# Mutational analysis of a minibinder against a GTP cyclohydrolase 1 type 2 homolog

Target, a GTP cyclohydrolase 1 type 2 homolog from Bacteroidota: MKIKEIVSALERFAPLPLQDGFDNAGLQIGLTDAEATGALLCLDVTEAVLDEAIALGFNLVVSHHPLIFKGYKSITGKDYVERCMLKAIKNDIVIYSAHTNLDNAEWG

Starting minibinder, 79 residues: DEELPSVFRIERDDEDEEDENGEKKYFYLTFPLNMVKGKKGLEQMFKNFRLLVKAQKSGKSPSERVKKVLEAMKKIRNQ

Structure prediction before any mutation:
């Protein structure tokens, strides 16, 4: 199963346009054409969470809170967010966040 | 139709918020992401993710959060 199929299923039930105006829900980092090896589901992305995903052999992290909330002019590991971005990229881990779009979705 | 392994990570964050190495205590609920087969099964699992998130946020203590998440997962597994 490709990661893009998992993302499409999530966005079918929790469409990104439902998110609140302050939010940055959706795909945070990574390439979704890869085959999924497993998923780590969490509230927040941290370096510890990514280390755990690597140790489990999982290449998808789904968080409730977005990792990335602003535009970046450079990514050099200056804070934990940039270090998470670098770690995810170096290890082919896709990070997806379902935040206020998930909270606002209608559930059948 | 192979099962996709997944874990829901639960942080324990009040009384001994960190272990003796300064790390937050946590544990996993392990389950297949696609417990229900087909495209609608993945959609149901994301509905279940919302339930697990809400359960974890509703507890006022780590033991209560763990209890609420386990109760939610038990209901999900009985579907």
């Amino acid at each position: 199963m490709k990661i893009k199929e998992i993302v499409s299923a999530l966005e079918r039930f929790a469409p990104l346009p439902l998110q609140d105006g302050f939010d940055n829900a959706g795909l945070q980092i990574g390439l979704t054409d890869a085959e999924a090896t497993g998923a780590l589901l969490c509230l927040d992305v941290t370096e510890a969470v990514l280390d755990e995903a690597i140790a489990l052999g999982f290449n998808l992290v789904v968080s409730h809170h977005p990792l990335i909330f602003k535009g970046y002019k450079s990514i050099t590991g200056k804070d934990y967010v940039e270090r998470c971005m670098l770690k995810a990229i170096k290890n082919d881990i896709v990070i997806y966040s379902a935040h206020t779009n998930l909270d606002n979705a209608e559930w059948g | 139709d192979e099962e996709l392994p997944s874990v829901f990570r639960i942080e324990r964050d009040d009384e001994d918020e960190e272990d003796e190495n300064g790390e937050k205590k946590y544990f996993y609920l392990t389950f297949p992401l696609n417990m229900v087969k087909g495209k609608k099964g993945l959609e149901q699992m994301f509905k279940n993710f919302r339930l697990l998130v809400k359960a974890q946020k509703s507890g006022k203590s780590p033991s209560e959060r763990v209890k609420k998440v386990l109760e939610a997962m038990k209901k999900i597994r009985n579907q």

The site combined a target strand with a largely nonpolar surface beside it. The binder's first strand formed backbone hydrogen bonds with target Ala39 and Leu41, while its first helix lay across target Ile6, Leu10, Val62, His64 and Leu102. All structures and binding effects were computed rather than measured, and may be mistaken.

Each candidate was made from the best design so far, termed the template. All mutations were in the binder.

## The helix center and its surroundings

The first candidate combined Leu4 to Gln, Pro5 to Val, Leu33 to Asn and Phe49 to Ile. Binder Leu4 and Pro5 had rested around target Gly38, Leu33 had grazed target Leu41, and Phe49 had sat among target Leu41, Val62, Ser63, His64 and Leu102. When these mutations were introduced, predicted binding was severely impaired. No reliable pose emerged, so the loss could not be localized.

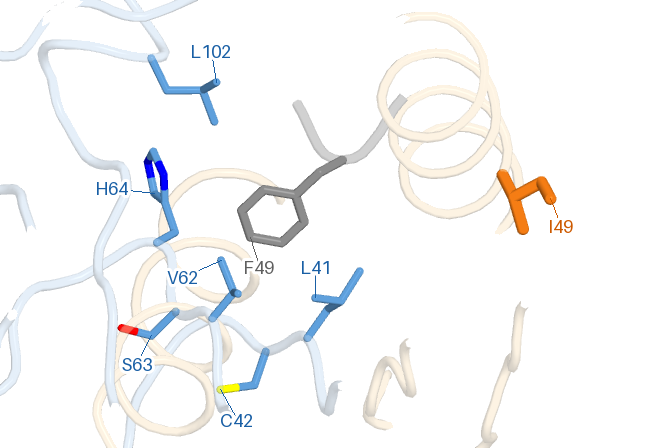
Phe49 to Ile, overlaid on the template's pose near target Leu41, Val62 and His64, with the old side chain gray, the new one orange and target residues blue. Here and below, any dashes link polar atoms that lie close in one sampled model; some don't hold up in repeat predictions, and the text doesn't count them.

Phe49 to Leu was paired with Arg50 to Glu. Beside the Phe49 site, binder Arg50 had contacted target Leu102 and Trp107 and hydrogen-bonded to the target backbone at Asp103 and Ala105. Next to the template, this candidate was predicted to bind far worse. Its placement was uncertain; removal of the ring or an acid facing backbone carbonyls could have contributed.

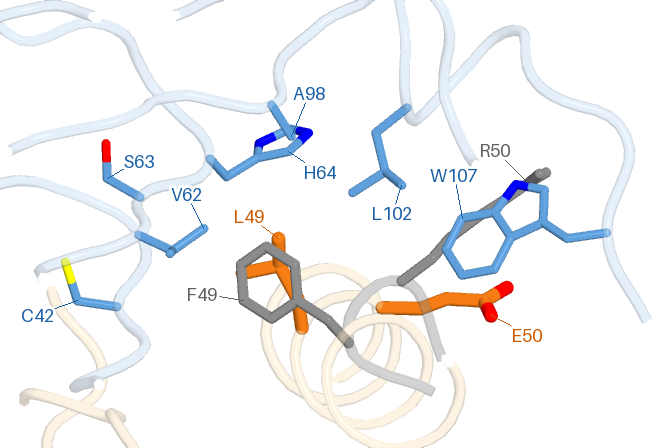
Phe49 to Leu and Arg50 to Glu, with target His64, Leu102 and Trp107.

Phe49 to Leu recurred with Leu4 to Tyr, Arg9 to His and Lys47 to Ile. Binder Arg9 had formed a salt bridge with target Glu52, and Lys47 had leaned on target Trp107. The combination was notable for a steep fall in predicted binding. No dependable pose was available to separate strand effects from helix effects.

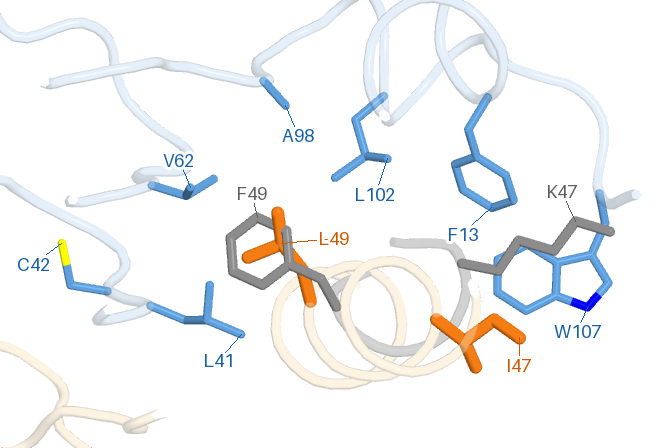
Phe49 to Leu and Lys47 to Ile, with target Phe13, Leu41, Leu102 and Trp107.

Leu42 to Arg altered a helix residue that had touched target Met1, Ile6 and Ala9. Judged against the template, it diminished predicted binding. The arginine only skimmed these residues, the binder shifted, and its Pro5 lost the backbone bond to target Ala39. In this arrangement, a bulky charged group probably substituted poorly for nonpolar packing.

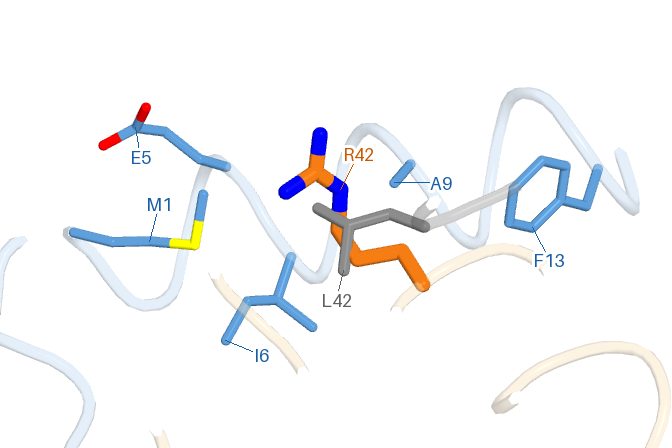
Leu42 to Arg, with target Met1, Ile6, Ala9 and Phe13.

Phe49 to Met, alone, replaced the ring lying between target Leu41, His64 and Leu102. With this mutation, modelled binding was impaired. Methionine reached the same target residues, suggesting that the shape and rigidity of phenylalanine mattered beyond its hydrophobicity.

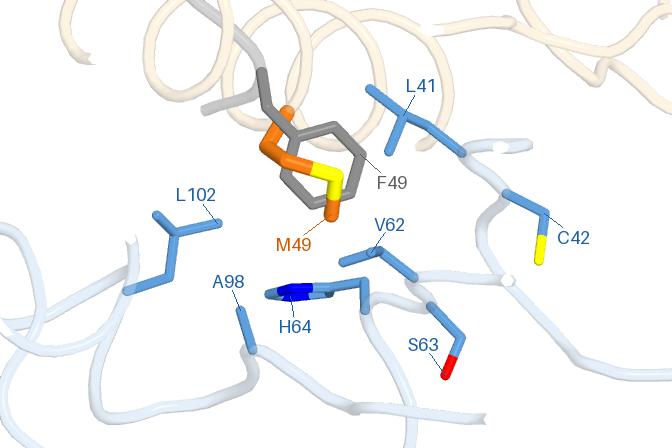
Phe49 to Met, with target Leu41, Val62, His64 and Leu102.

## The paired strand and the adjoining helix face

Leu4 to Met changed the strand residue nestled against target Ile6, Ala36 and Gly38. Relative to the template, the candidate was expected to bind worse. Methionine found no stable partner, the pose moved, and binder Arg9 lost its salt bridge to target Glu52. The branched leucine may have helped hold the strand in position.

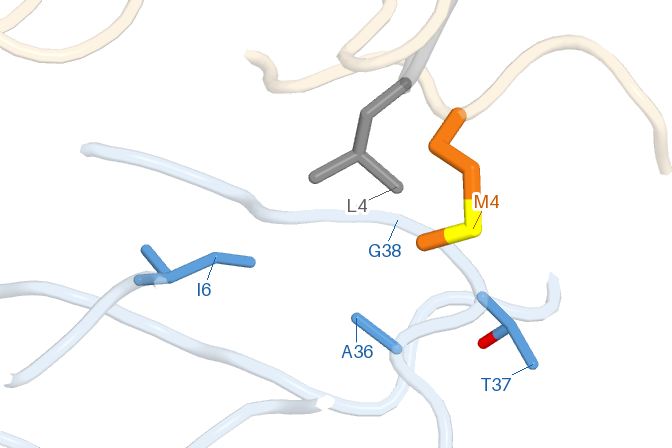
Leu4 to Met, with target Ile6, Ala36, Thr37 and Gly38.

The next candidate carried Asn34 to Arg, Leu42 to Glu, Phe46 to Leu and Arg50 to Phe. Binder Asn34 had lacked a stable contact, Leu42 and Phe46 had shared target Ile6 and Ala9, and Arg50 had bonded to the target backbone. This set lowered predicted affinity. Binder Glu42 paired with target Arg12 and Leu46 met target Leu10 and Phe13, but neither retained target Ile6. That loss, or the inability of Phe50 to keep arginine's hydrogen bonds, may have outweighed the new salt bridge.

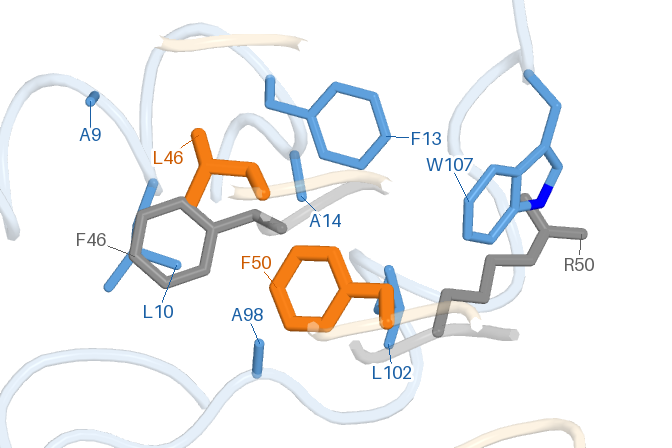
Arg50 to Phe and Phe46 to Leu, with target Leu10, Phe13, Leu102 and Trp107.

Val7 to Ile accompanied Tyr28 to Arg. Binder Val7 had made backbone bonds to target Ala39 and Leu41 while touching target Leu40 and Phe58; Tyr28 had rested against target Glu52. Compared with the template, the pair conferred weaker computed binding. Arg28 formed a salt bridge with target Glu52, but the binder moved and Ile7 lost the strand pairing, merely brushing target Leu56. Isoleucine was possibly too large there.

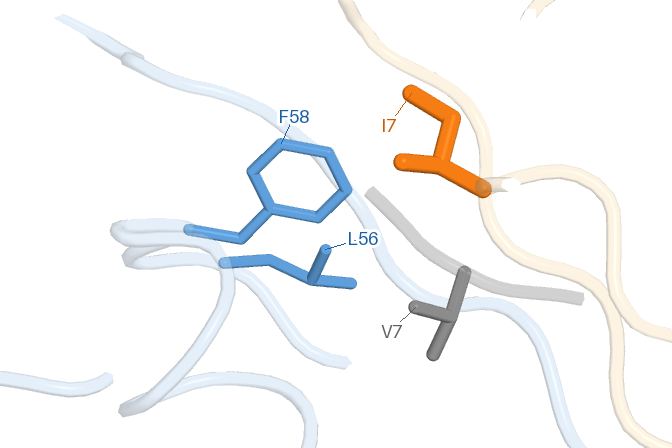
Val7 to Ile near target Leu56 and Phe58, with the old binder superimposed on the new pose.

Ser6 to Ile enlarged a strand residue that had contacted only target Ala39. When it was introduced, predicted binding improved, and the candidate became the template. The isoleucine reached both Ala39 and Leu41 of the target, and binder Met35 and Lys37 gained contact with target Met1. A nonpolar, β-branched side chain plausibly suited both the strand conformation and the hydrophobic surface opposite.

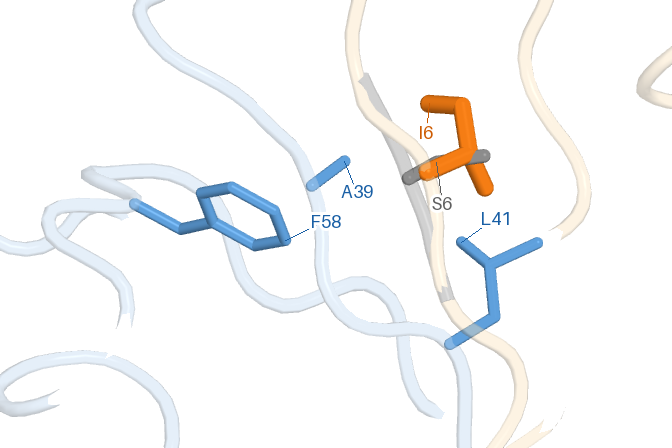
Ser6 to Ile, with target Ala39, Leu41 and Phe58.

## The length of the helix and the interface margins

Tyr28 to Trp, Lys37 to Tyr, Phe49 to His and Arg50 to Trp were tested together. In this template, Tyr28 had no persistent partner, Lys37 touched target Met1, and Phe49 and Arg50 both adjoined target Leu102. The candidate was predicted to bind much worse than the template. His49 bonded to the backbone of target Cys42 but relinquished target Val62, Ser63 and Leu102, and Trp50 lacked the bond to target Ala105. A polar ring in mostly nonpolar surroundings was one possible cause.

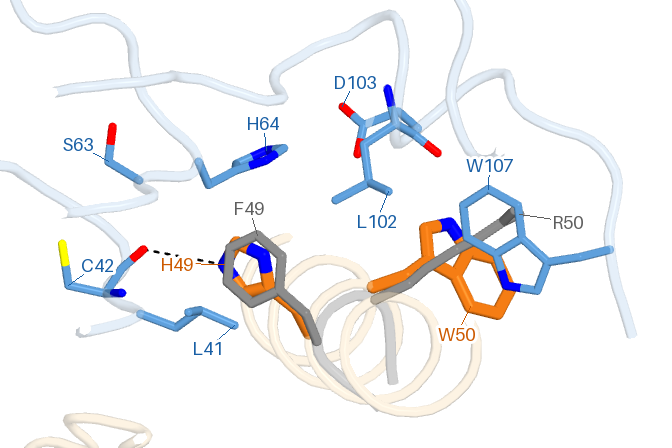
Phe49 to His and Arg50 to Trp, with target Cys42, His64, Leu102 and Trp107.

Leu42 to Val and Gln56 to Tyr affected opposite ends of the helix, where Leu42 had touched target Met1, Ile6 and Ala9, and Gln56 target Leu43. The pair merited attention because it strengthened predicted binding, and both mutations were carried forward. Each new residue kept the same partners, while binder Phe8 gained target Leu43 and Phe46 gained target Val62. Packing may have become more snug, although neither mutation could be credited individually.

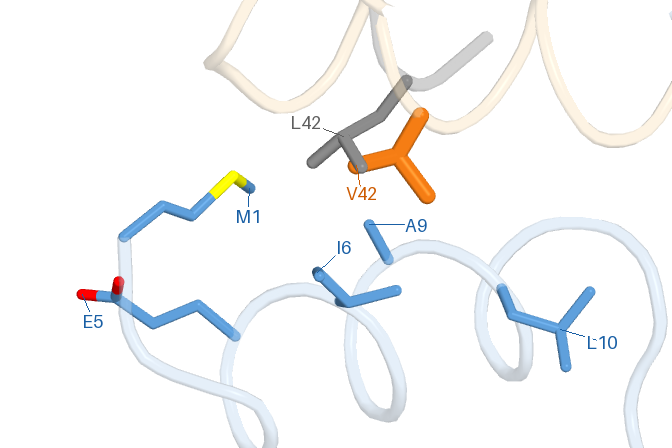
Leu42 to Val, with target Met1, Ile6 and Ala9.

Lys39 to Trp removed a positive charge that had lain close to target Arg12. Judged against the template, it conferred essentially no change in modelled binding and was not retained. Tryptophan lay against target Ser8, Ala9 and Arg12. The contacts did not explain why added packing and removal of a like charge brought no benefit.

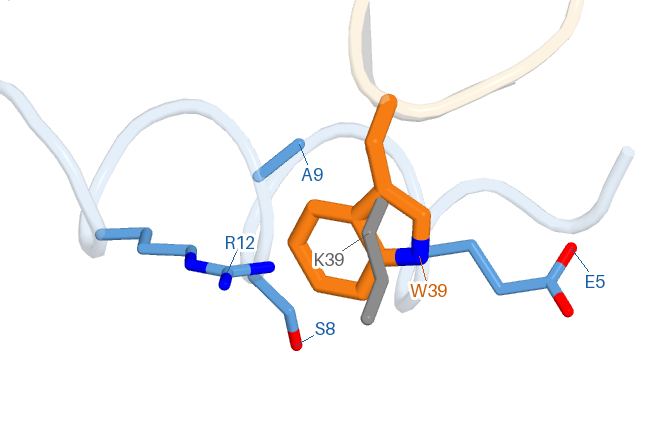
Lys39 to Trp, with target Ser8, Ala9 and Arg12.

Another candidate comprised Leu4 to Pro, Glu11 to Lys, Glu43 to Arg and Lys47 to Met. The old residues had respectively contacted target Ala36 through Gly38, Val49 (faintly), Phe13 and Trp107. With these mutations in place, predicted binding deteriorated sharply. Arg43 and Met47 kept the earlier partners, but Pro4 lost target Gly38 and Lys11 had no lasting contact. Proline may have distorted the strand, though the charge changes could also have mattered.

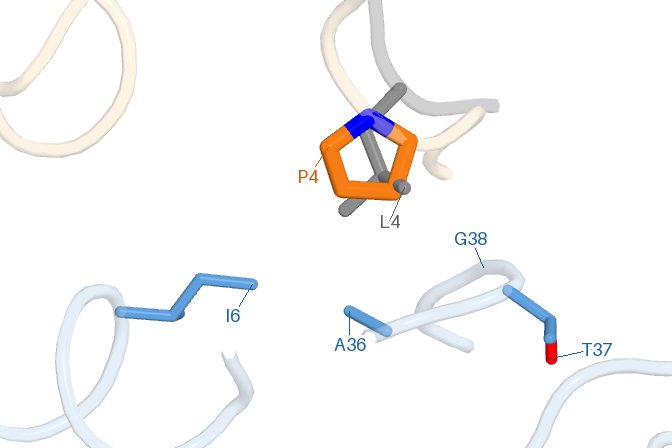
Leu4 to Pro, with target Ala36, Thr37 and Gly38.

Phe46 to Leu, Arg50 to Phe, Tyr56 to Phe and Lys57 to Phe made the helix less polar. Phe46 had spanned target Ile6, Leu10, Phe13 and Val62, and Tyr56 had touched target Leu43; Arg50 had hydrogen-bonded to the target backbone, and Lys57 to target His64. Next to the template, this candidate bound far worse in the model. Leu46 retained only target Leu10, and the rings at positions 50 and 57 made contacts without hydrogen bonds. The added aromatic surface apparently failed to compensate.

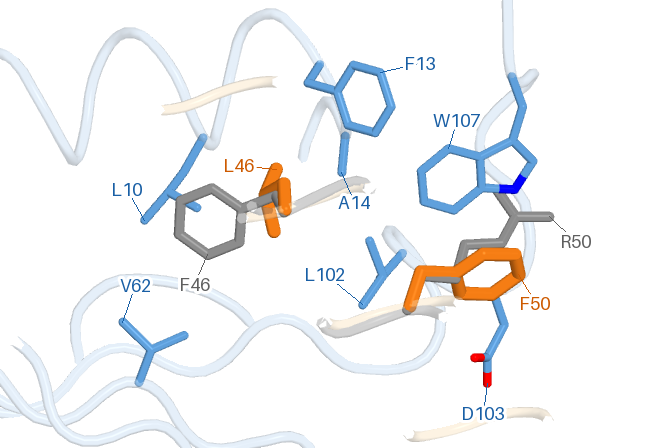
Phe46 to Leu and Arg50 to Phe, with target Leu10, Leu102, Asp103 and Trp107.

Phe8 to Trp was combined with Tyr28 to Arg, Lys37 to Phe and Val42 to Ile. Phe8 had bridged target Leu41 and Leu43, Tyr28 had grazed target Glu52, and Lys37 and Val42 had both met target Met1. The set produced a large drop in predicted affinity. Trp8 lost target Leu43 and Phe37 disengaged, whereas Ile42 preserved valine's contacts. A new salt bridge from Arg28 to target Glu52 seemingly could not offset the poorer packing.

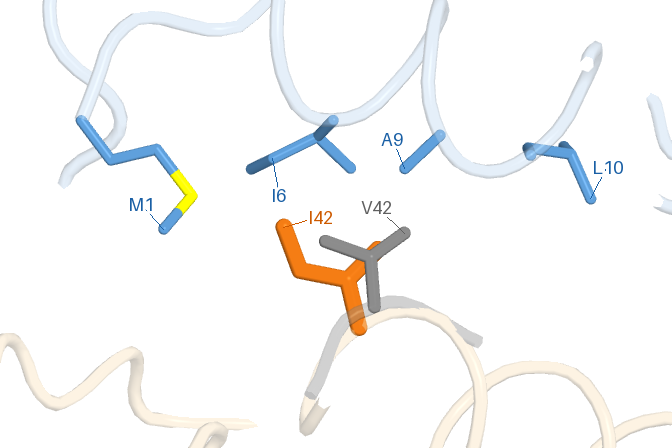
Val42 to Ile, with target Met1, Ile6 and Ala9.

Arg50 to His and Lys57 to Met replaced hydrogen-bond donors to the target's Leu102, Asp103 and Ala105 backbone and to its His64, respectively. Against the template, they left computed binding about the same and were not kept. His50 still rested on target Leu102 and Trp107, while Met57 only brushed target Leu43, His64 and His65. The lost hydrogen bonds thus appeared dispensable, making them an insufficient explanation for earlier declines involving position 50.

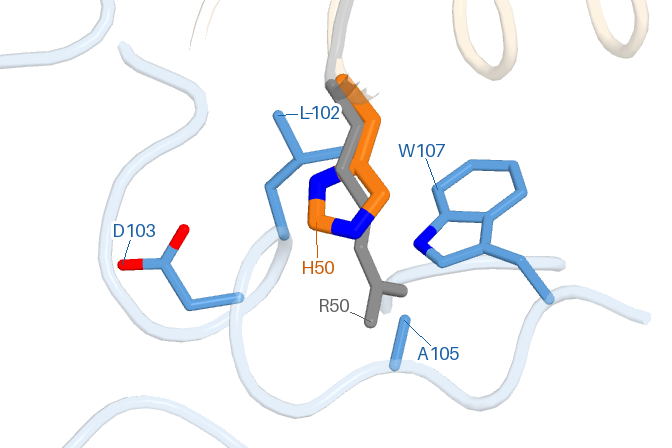
Arg50 to His, with target Leu102, Asp103, Ala105 and Trp107.

Val42 to Lys, Phe46 to Leu, Tyr56 to Phe and Lys57 to Met were then applied together. Val42 and Phe46 had shared target Ile6, Tyr56 had touched target Leu43, and Lys57 had bonded to target His64. When these mutations were introduced, predicted binding improved, giving a new template.

The pose shifted. Lys42 formed a salt bridge with target Glu5, Leu46 took over target Met1, Ile6 and Ala9, and Phe56 met target Leu41 and Cys42. Met57 settled among target Val62, Ser63, His64, Ala98 and Leu102, largely the former site of binder Phe49, which moved toward target Ile6. Because Leu46, Phe56 and Met57 had each appeared in candidates that brought no gain, the benefit probably depended on the combination reseating the helix.

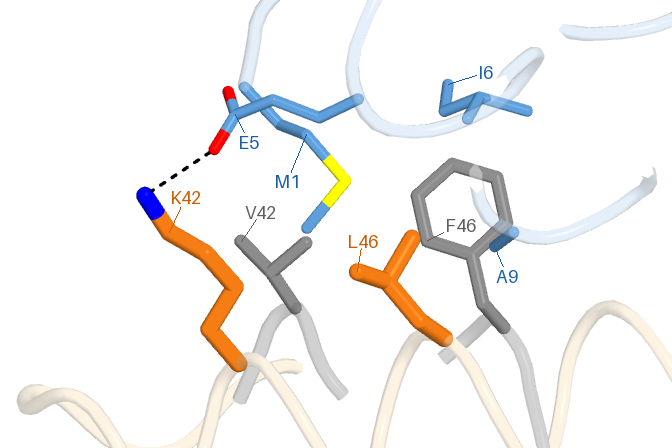
Phe46 to Leu and Val42 to Lys near target Met1, Glu5, Ile6 and Ala9, with the old binder superimposed on the new pose.

Leu4 to Ser was paired with Val53 to Pro. Leu4 had contacted target Ile6, Ala36 and Gly38, and Val53 target Leu10, Leu41 and Leu102. Relative to the template, the candidate was predicted to bind far worse. It could not be placed reliably. Serine probably forfeited nonpolar packing, and proline may have disrupted the helix.

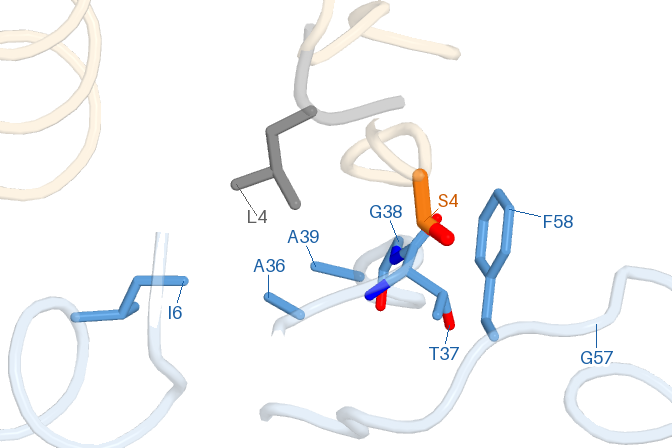
Leu4 to Ser, overlaid on the template's pose near target Ile6, Ala36 and Gly38.

## The whole interface

The best design carried Ser6 to Ile, Leu42 to Lys, Phe46 to Leu, Gln56 to Phe and Lys57 to Met. Its interface was modelled with confidence, and it was predicted to bind far better than the starting design.

Its sequence was: DEELPIVFRIERDDEDEEDENGEKKYFYLTFPLNMVKGKKGKEQMLKNFRLLVKAFMSGKSPSERVKKVLEAMKKIRNQ

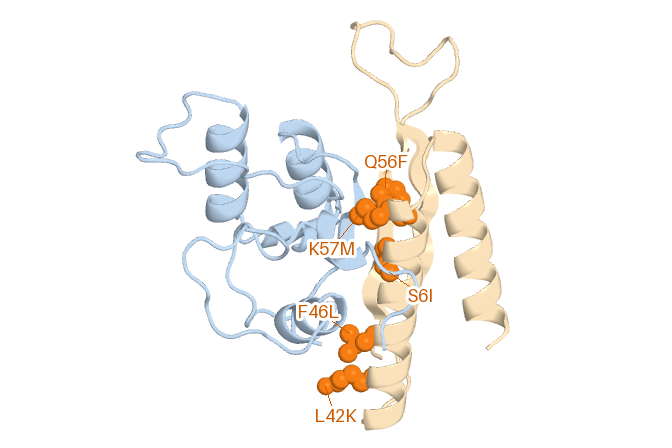
The final complex, with the target pale blue, the binder pale orange and side chains differing from the start as orange spheres.

The predictions favored a binder strand paired with target Ala39 and Leu41 through the backbone of Pro5, Val7 and Arg9. The preferred side chains were leucine at position 4, isoleucine at 6, compact valine at 7 and phenylalanine at 8, with Arg9 opposite target Glu52. Only Ser6 to Ile was favorable as an isolated mutation, and its direct contacts did not persist in the final pose.

Along the helix, they favored a continuous nonpolar face: Leu46, Phe49 and Val53 over the target's Ile6 and Leu10 region, Phe56 against target Leu41 and Cys42, and flexible Met57 between target Val62, His64 and Leu102. Charge was accommodated at the margin, where Lys42 met target Glu5.

The predictions disfavored every candidate that replaced binder Leu4 or Phe49, even with methionine alone, although Phe49 was varied only before the helix moved. They also disfavored arginine at position 42 and, within combinations, new prolines or phenylalanine or tryptophan at position 50. Added salt bridges at the periphery did not rescue candidates that had lost strand pairing or nonpolar packing.